The starting design was a nanobody (VHH) of 126 residues, directed against an AsnC family transcriptional regulator from Alphaproteobacteria. How it sat on that target was uncertain, because modelling gave it no reliable placement. All structures and binding effects described here were predicted by computer, and none was measured.

Target sequence: MSERDHPGRDPRAADNRDLDNRAPDNSDRDNRGLDPHDRRLLALVQRNNRRSHDALAAELNLSASAVRRRLKRLRDEGVIVGDVSIVEPGRRMVTVITSIRLLRETHAVYEAFKRRMRDSNAVAQCYTVSGEADFIVIAHFDDLKRYEEWIDRYILTDDAVQRSETNIVYSRVKYETAVSV

Starting nanobody: EVQLLESGGGLVQPGGSLRLSCAASGFPFEIYAMSWVRQAPGKGPEWVSGITMEGLSTYYADSVQGRFTISRDNSKNTLYLQMNSLRAEDTAVYYCARVSTYYDMGKFIIGRIYSRGQGTLVTVSS

A model of the two together, with the target as the first chain:
């Protein structure tokens, strides 16, 4: 159970009703405005987004039109942020995890680094983190030569980068995008 | 098991040359940066040279810049150090080291040594 004041709080989601279980779906909404049907639907589509609305409706005891309407709302409201296929990478693909520490001279330096990471096609994920590093960057390359070209161009020649350390991924032990809602 | 086996050391006169080799086995050699580290008698270890996974970048300590050349052959799992214009102060045991790819201010440095060999002795003496 997450904290009420931070992660997941959406001003539009705060409809707090003090009620028995005979109330409509609205009486059991969480702090993002999701009712139990929304949460079950999200759990299903995060694992398989190829199921028909009829199949989803049958599992949830909803009509197909209710499923379609809920999915549209969840997309319009930014709860579902994308629909993508997950592919098995080729055997030669290289994944790196690079820890970055910046020189902390100005806020502008920090934001410029974020922008460069957002703009790099090789970068799949970039997190600001607590601890000794400022960023954890996850990037994919066709081979190690492409990685060496990238690290030199984007990291090693950047005067704002104090330190970097790269770990090469041996195997993807688990890769999952689903989150509990 | 991880093994790094250095060879090619020996006795050489000042101004001479030697080529060191390091045969690697037991790990995927091509995904690690490699370094040569040396330790002279009575002194602490000194980093000599480093090379990236594909060999696109090479790095040298100031004391050996222009005289030593690091290289690798990933198809043979072998690291090399060509040492030219040797000096008495180059006398040391030379170790092949498997290292992290760690940079400080854009300069390659040894951050972590994951493993190293038993070393090969180079003696530069008349």
């Amino acid at each position: 159970m997450s904290e009420r004041d931070h992660p997941g709080r959406d001003p539009r989601a705060a409809d707090n009703r003090d009620l028995d279980n005979r109330a409509p779906d609205n009486s059991d909404r969480d702090n993002r405005g999701l009712d139990p049907h929304d949460r079950r639907l999200l759990a299903l589509v995060q694992r398989n987004n190829r199921r028909s609305h009829d199949a989803l409706a049958a599992e949830l005891n909803l009509s197909a039109s209710a499923v379609r309407r809920r999915l549209k709302r969840l997309r319009d409201e930014g709860v579902i942020v994308g629909d993508v296929s997950i592919v098995e990478p080729g055997r030669r693909m290289v994944t790196v995890i690079t820890s970055i520490r910046l020189l902390r001279e100005t806020h502008a330096v920090y934001e410029a680094f974020k922008r460069r990471m957002r703009d790099s096609n090789a970068v799949a994920q970039c997190y600001t983190v607590s601890g000794e590093a400022d960023f954890i960057v996850i990037a994919h390359f066709d081979d190690l030569k492409r990685y060496e070209e990238w690290i030199d161009r984007y990291i090693l020649t950047d005067d704002a980068v104090q330190r970097s350390e790269t770990n090469i991924v041996y195997s993807r032990v688990k890769y999952e995008t689903a989150v509990s809602v | 098991e991880v093994q790094l086996l250095e060879s090619g050391g020996g006795l050489v006169q000042p101004g001479g040359s030697l080529r060191l080799s390091c045969a690697a086995s037991g790990f995927p050699f091509e995904i690690y940066a490699m370094s040569w580290v040396r330790q002279a008698p009575g002194k602490g270890p000194e980093w000599v040279s480093g090379i990236t996974m594909e060999g696109l970048s090479t790095y040298y300590a100031d004391s050996v810049q222009g005289r030593f050349t690091i290289s690798r052959d990933n198809s043979k799992n072998t690291l090399y150090l060509q040492m030219n214009s040797l000096r008495a102060e180059d006398t040391a045991v030379y170790y092949c080291a498997r290292v992290s790819t760690y940079y400080d201010m854009g300069k390659f440095i040894i951050g972590r040594i994951y493993s190293r060999g038993q070393g090969t002795l180079v003696t530069v003496s008349s």

Residues are numbered sequentially along each chain, not by an antibody scheme. Every substitution was made in the nanobody, and each variant was built on, and compared with, the best design so far.

## Met53 to Leu

Changing Met53 to Leu in CDR2 was predicted to leave binding about the same. Leu53 lay against target Tyr147 and Ile168, and its backbone hydrogen-bonded to target Glu148. The methionine had no dependable contacts to compare with these, and the starting design was retained.

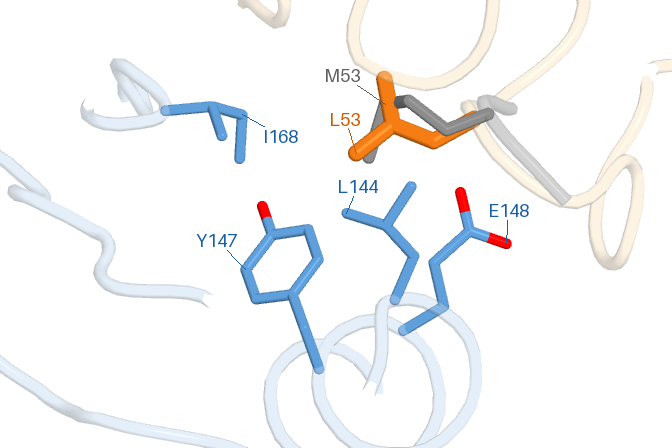
Met53 to Leu, with the old side chain in gray, the new one in orange, and target Leu144, Tyr147, Glu148 and Ile168 in blue. Each close-up shows one of several predicted models, with close polar atoms joined by dashes; the text counts only contacts that most of the models share.

## Tyr32 to Leu

The CDR1 variant Tyr32 to Leu was expected to be a weaker binder and was set aside. Leucine lacks both the aromatic ring and the hydroxyl of tyrosine, but neither design could be placed reliably enough to identify a lost contact.

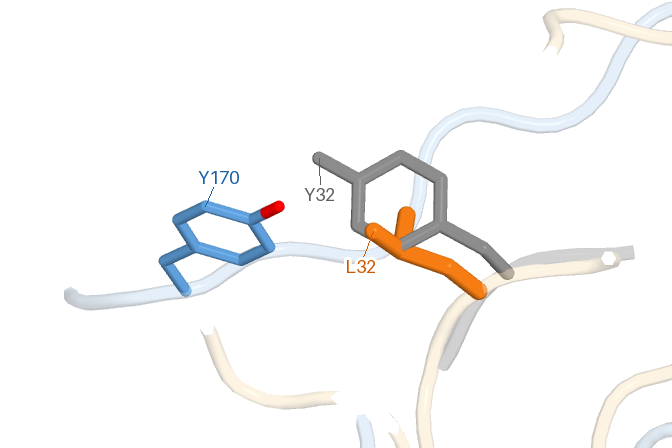
Tyr32 to Leu, shown with target Tyr170.

## Tyr103 to Lys

In CDR3, Tyr103 to Lys was predicted to weaken binding, so tyrosine stayed. The placement was uncertain before and after. A flexible, charged side chain may have been a poor replacement for a broad ring, an inference from chemistry alone.

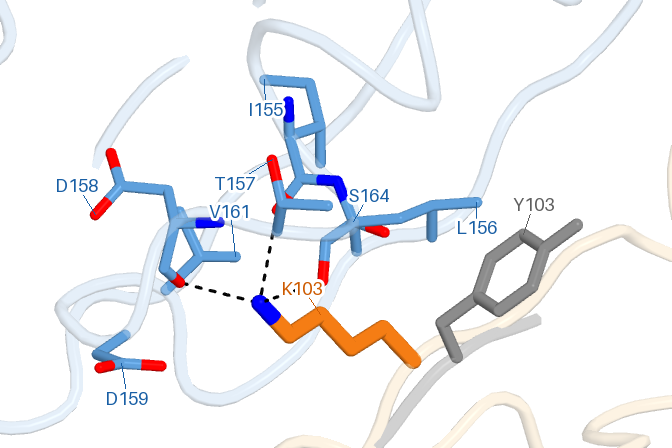
Tyr103 to Lys, with target residues including Leu156, Val161 and Ser164.

## Tyr103 to Gly and Arg112 to Asn

Combining Tyr103 to Gly with Arg112 to Asn, both in CDR3, gave a variant expected to be a weaker binder. It gave up a ring and a positive charge, and still had no trustworthy placement. Neither substitution could be blamed separately, and both were dropped.

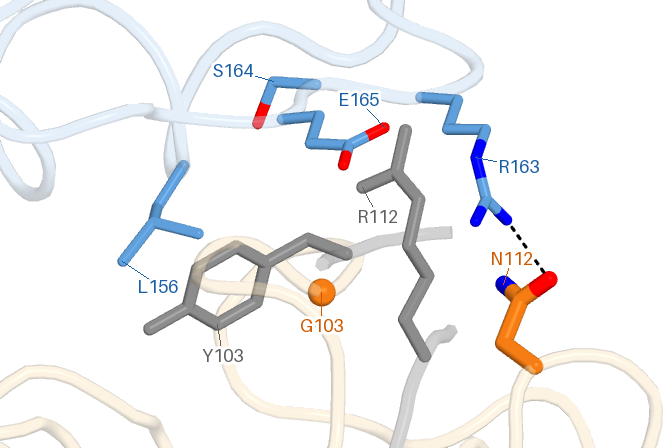
Tyr103 to Gly and Arg112 to Asn, with target Leu156, Arg163, Ser164 and Glu165.

## Ser57 to Met

The CDR2 substitution Ser57 to Met was predicted to strengthen binding. The nanobody now took up a defined position, with Met57 resting against Glu148, Asp152 and Leu156 on a helical part of the target. Methionine's longer, nonpolar side chain probably reached surface that serine could not. This became the best design so far.

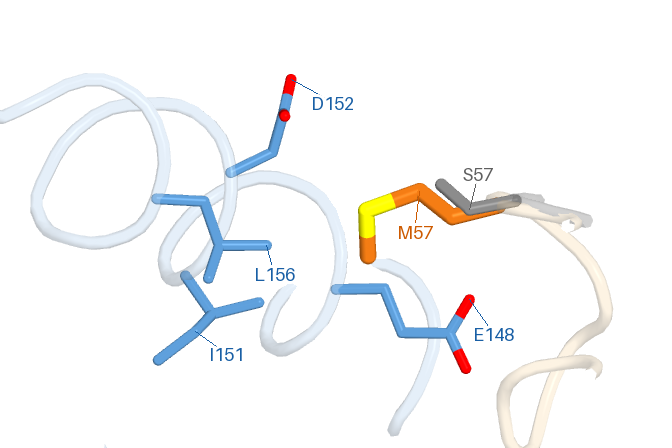
Ser57 to Met, with target Glu148, Ile151, Asp152 and Leu156.

## Met53 to Leu alongside Met57

With Met57 in place, Met53 to Leu again made little difference to predicted binding. Both side chains touched target Leu144, Tyr147 and Ile168, and the backbone bond to target Glu148 persisted, suggesting that this hydrophobic patch accepted either. Elsewhere, nanobody Glu30 and Tyr32 gained packing while Glu54 and Met57 lost some. Met53 was kept.

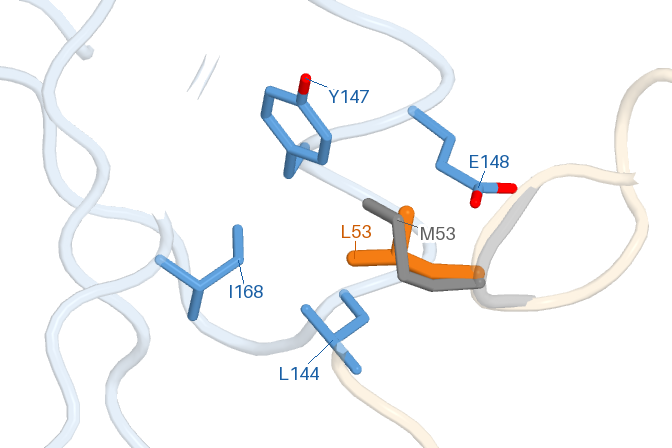
Met53 to Leu, with target Leu144, Tyr147, Glu148 and Ile168.

## Thr101 to Gln

The variant carrying Thr101 to Gln in CDR3 was expected to bind about as well, and was not adopted. Threonine had both packed against target Thr166 and formed a backbone-to-backbone hydrogen bond with it. Glutamine preserved only the bond, which needs no particular side chain, while nanobody Tyr32 gained packing against target Tyr170.

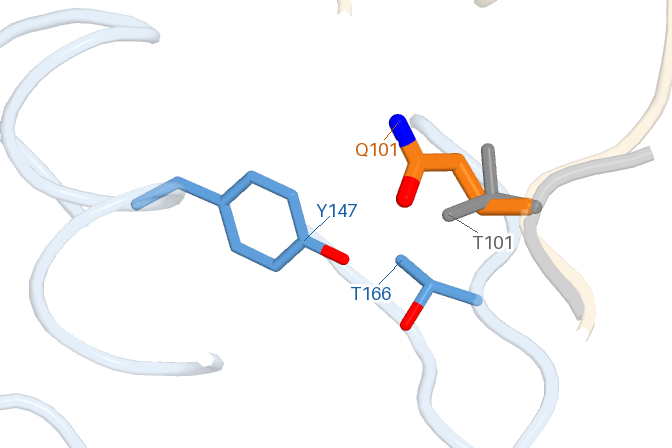
Thr101 to Gln, with target Tyr147 and Thr166.

## Asp104 to Pro

Changing Asp104 to Pro in CDR3 was predicted to weaken binding greatly. Aspartate had lain against target Arg163 and formed a salt bridge with it, whereas the proline variant could not be placed reliably. Proline removes the charge and restricts the backbone, and either effect might have unsettled the loop. Asp104 stayed.

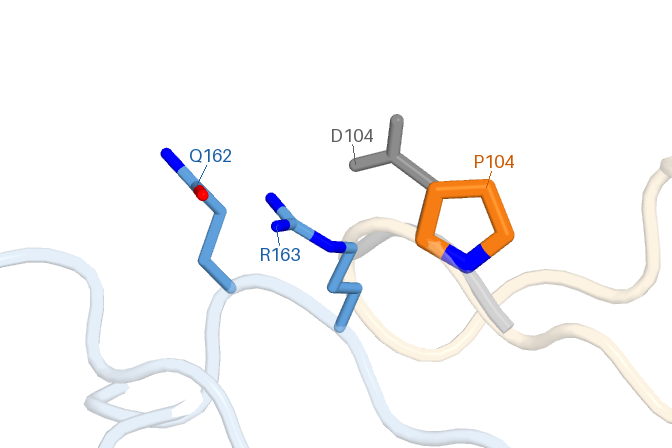
Asp104 to Pro, with target Gln162 and Arg163.

## Glu54 to Lys

A charge reversal in CDR2, Glu54 to Lys, was expected to give a weaker binder and was discarded. Glutamate had touched target Leu144, Lys145 and Glu148, with a backbone hydrogen bond to the last. With lysine, the nanobody's position became uncertain. Repulsion from target Lys145 was one plausible cause.

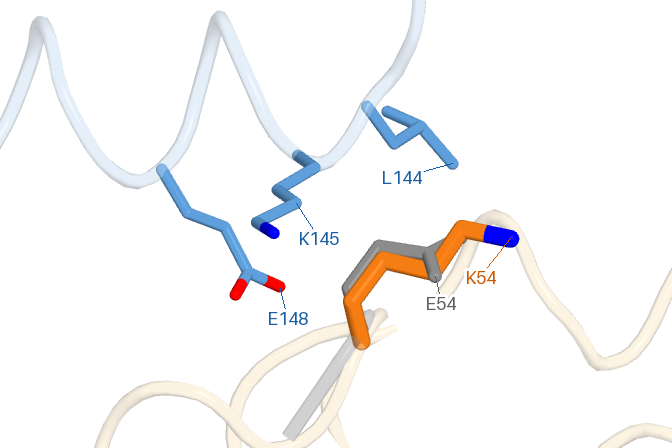
Glu54 to Lys, with target Leu144, Lys145 and Glu148.

## Ile31 to Tyr and Tyr32 to Lys

Together, Ile31 to Tyr and Tyr32 to Lys in CDR1 left predicted binding essentially unchanged. Position 31 shifted from target Tyr170 to target Leu144 and Ile168, while Lys32 maintained the hydrogen bond to Tyr170. In CDR3, Tyr102 gained contact with target Arg163, but Thr101 lost its backbone bond and Asp104 its salt bridge. Gains and losses may have cancelled, and the pair was not kept.

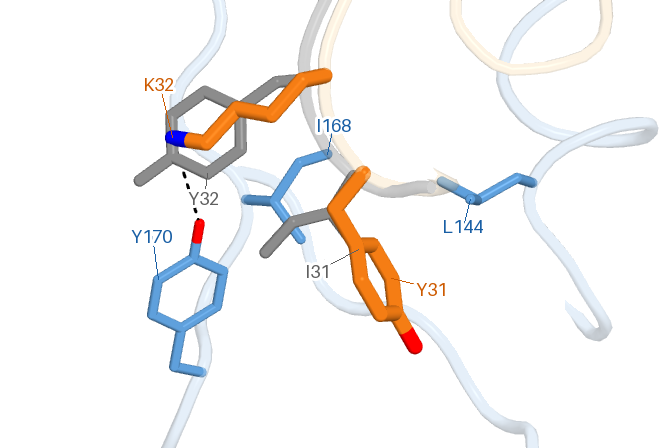
Ile31 to Tyr and Tyr32 to Lys, with target Leu144, Ile168 and Tyr170.

## Glu54 to Ala

With Glu54 to Ala in CDR2, the nanobody was expected to be a much stronger binder. Alanine still touched target Leu144 and Lys145 and kept the backbone bond to target Glu148, but no longer packed against that glutamate. Removing an acid beside an acid probably relieved repulsion. Since lysine had also fared poorly, a small, neutral residue seemed best suited to this spot between opposite target charges. Ala54 joined Met57 in the best design so far.

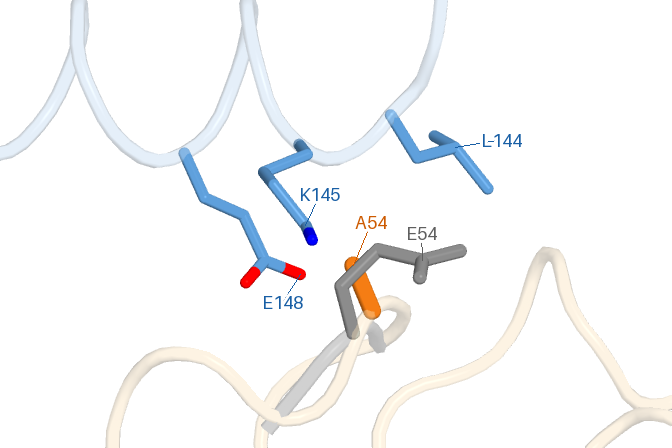
Glu54 to Ala, with target Leu144, Lys145 and Glu148.

## Tyr32 to Asn

In CDR1, Tyr32 to Asn was predicted to weaken binding and was rejected. Tyrosine had packed against target Tyr170 and hydrogen-bonded to it. Asparagine only grazed that residue, and nanobody Pro28 lost contact with it too. Taken with the leucine and lysine variants, this suggested that position 32 needed both reach and a hydrogen-bonding group.

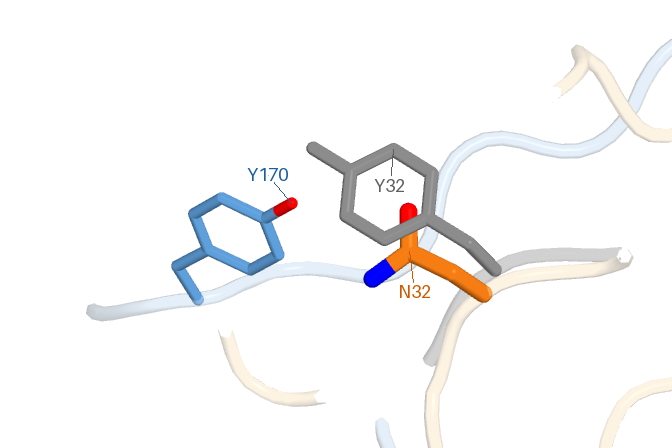
Tyr32 to Asn, shown with target Tyr170.

## Tyr103 to Phe and Asp104 to Glu

The CDR3 pair Tyr103 to Phe and Asp104 to Glu was predicted to strengthen binding. Like tyrosine, Phe103 lay against target Leu156 and paired with the backbone of target Ser164. Like aspartate, Glu104 touched target Arg163. Nanobody Leu56 exchanged contact with target Glu149 for target Lys145. Such similar contacts did not explain the gain, and neither substitution could be credited alone. Both entered the best design so far.

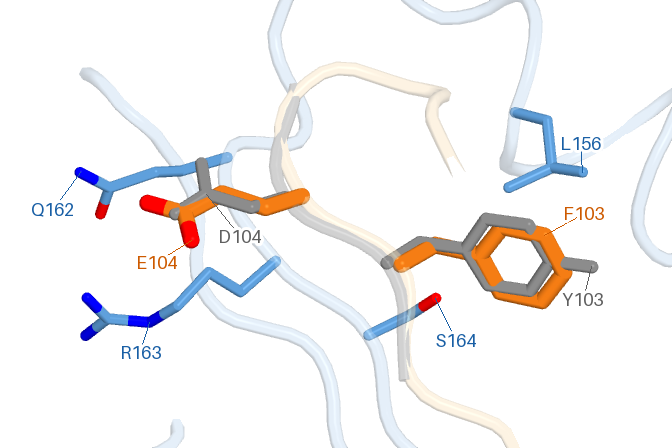
Tyr103 to Phe and Asp104 to Glu, with target Leu156, Gln162, Arg163 and Ser164.

## Tyr102 to Phe

No appreciable change in binding was predicted for Tyr102 to Phe in CDR3. Either ring rested against target Arg163 and Glu165, so the hydroxyl appeared to contribute little. Tyr102 was retained.

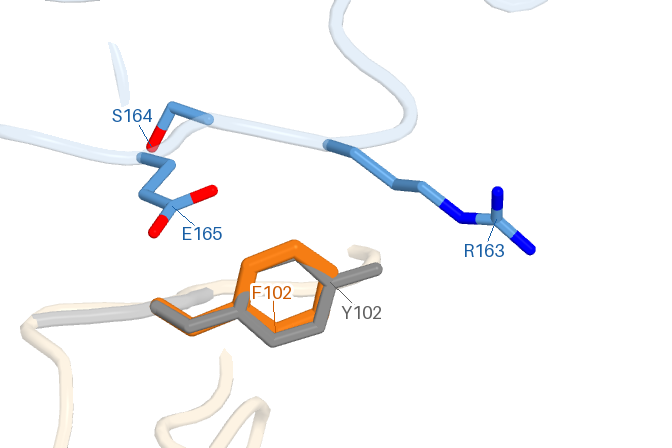
Tyr102 to Phe, with target Arg163, Ser164 and Glu165.

## Thr101 to Tyr

The CDR3 variant Thr101 to Tyr was expected to be a comparable binder and was not carried forward. Tyrosine lost the backbone bond and packing with target Thr166, and merely brushed target Tyr147 and Glu165. Nanobody Ile31 moved from target Ile168 to Leu144, and nanobody Glu104 left target Arg163. New CDR2 contacts may have compensated: the Gly55 backbone bonded to target Glu148, and Leu56 reached target Glu149.

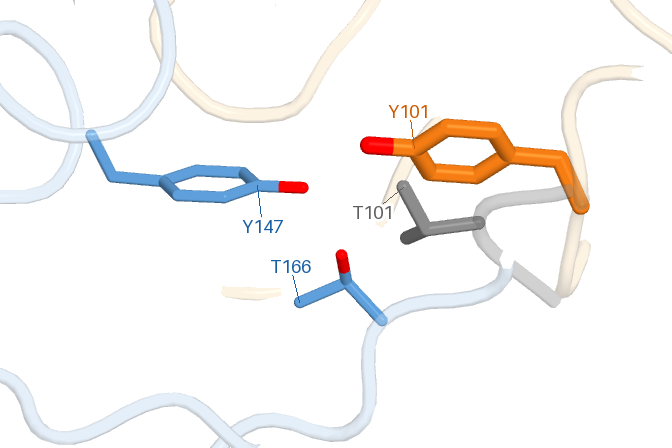
Thr101 to Tyr, with target Tyr147 and Thr166.

## Met53 to Pro and Val99 to Thr

Pairing Met53 to Pro in CDR2 with Val99 to Thr in CDR3 was predicted to weaken binding, and neither was kept. Proline still touched target Leu144 and Ile168, but lost target Tyr147 and the backbone bond to Glu148. Nanobody Thr101 also lost packing, although Glu30 and Ala54 gained some. Proline's inability to donate a backbone hydrogen bond offered one explanation. Position 99 had no consistent target contact in either form, but could have acted indirectly.

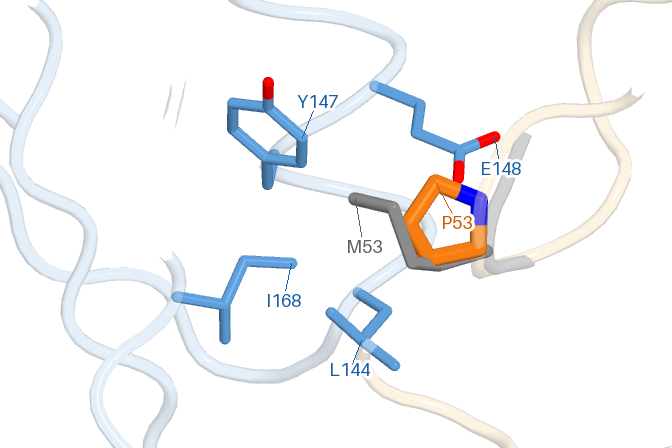
Met53 to Pro, with target Leu144, Tyr147, Glu148 and Ile168.

## Met105 to Asn

Predicted binding held roughly steady after Met105 to Asn in CDR3. Asparagine gave up methionine's packing against target Leu103 and Gln162 but preserved the backbone-to-backbone bond with Gln162. The main chain therefore seemed to matter more here than the side chain. Met105 stayed.

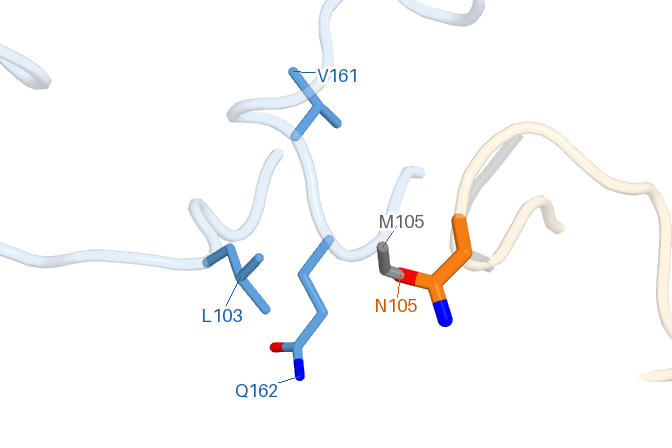
Met105 to Asn, with target Leu103, Val161 and Gln162.

## Thr101 to Arg

Changing Thr101 to Arg in CDR3 was expected to produce a far weaker binder, so threonine remained. Arginine lost the backbone bond to target Thr166 and only skimmed target Tyr147, Glu165 and Thr166. Nanobody Ile31 and Glu104 lost contacts, while Ala54, Leu56 and Met57 gained some. Tyrosine had caused similar losses without penalty, so the contacts alone did not explain the drop. Arginine's positive charge may have been hard to accommodate here.

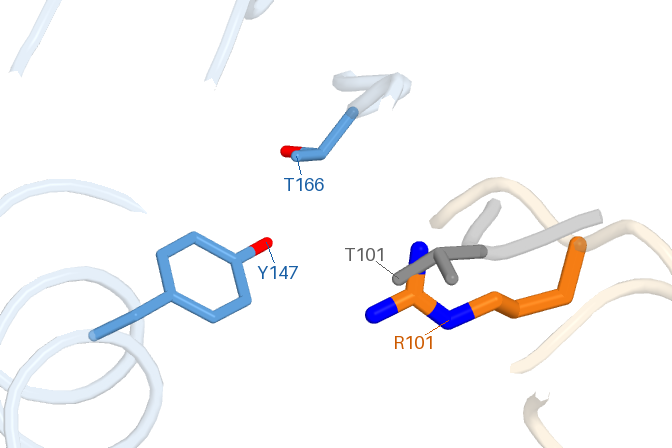
Thr101 to Arg, with target Tyr147 and Thr166.

## The resulting design

The best design overall carried Glu54 to Ala, Ser57 to Met, Tyr103 to Phe and Asp104 to Glu. It was expected to be a much stronger binder than the starting nanobody, and its interface was modelled with moderate confidence.

Final nanobody: EVQLLESGGGLVQPGGSLRLSCAASGFPFEIYAMSWVRQAPGKGPEWVSGITMAGLMTYYADSVQGRFTISRDNSKNTLYLQMNSLRAEDTAVYYCARVSTYFEMGKFIIGRIYSRGQGTLVTVSS

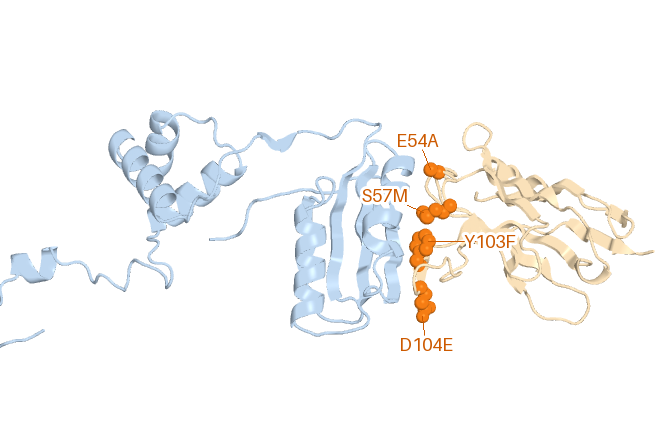
The whole final complex, with the target in pale blue, the nanobody in pale orange, and side chains that differ from the start as orange spheres.

Against the target's helical surface, the predictions favored an uncharged, largely nonpolar CDR2. That meant methionine or leucine at 53 for target Leu144, Tyr147 and Ile168, a small alanine at 54, and methionine at 57 reaching target Leu156. Target Glu148 anchored this loop through hydrogen bonds with nanobody Thr52 and the backbone at 53, 54 and 56.

Along the target strand, they favored a CDR3 whose backbone at 101, 103 and 105 paired with target Thr166, Ser164 and Gln162. Threonine sufficed at 101, tyrosine or phenylalanine served at 102, and methionine or asparagine at 105. Phenylalanine at 103 and glutamate at 104 were preferred as a pair. In CDR1, Ile31 covered target Ile168 and Tyr170, and tyrosine at 32 appeared worth keeping, although it was not among the final model's contacts.

The predictions argued against either charge at 54, arginine at 101, lysine at 103, leucine or asparagine at 32, and proline at 104. Proline at 53 and glycine at 103 also warranted caution, though each was tried only alongside another substitution.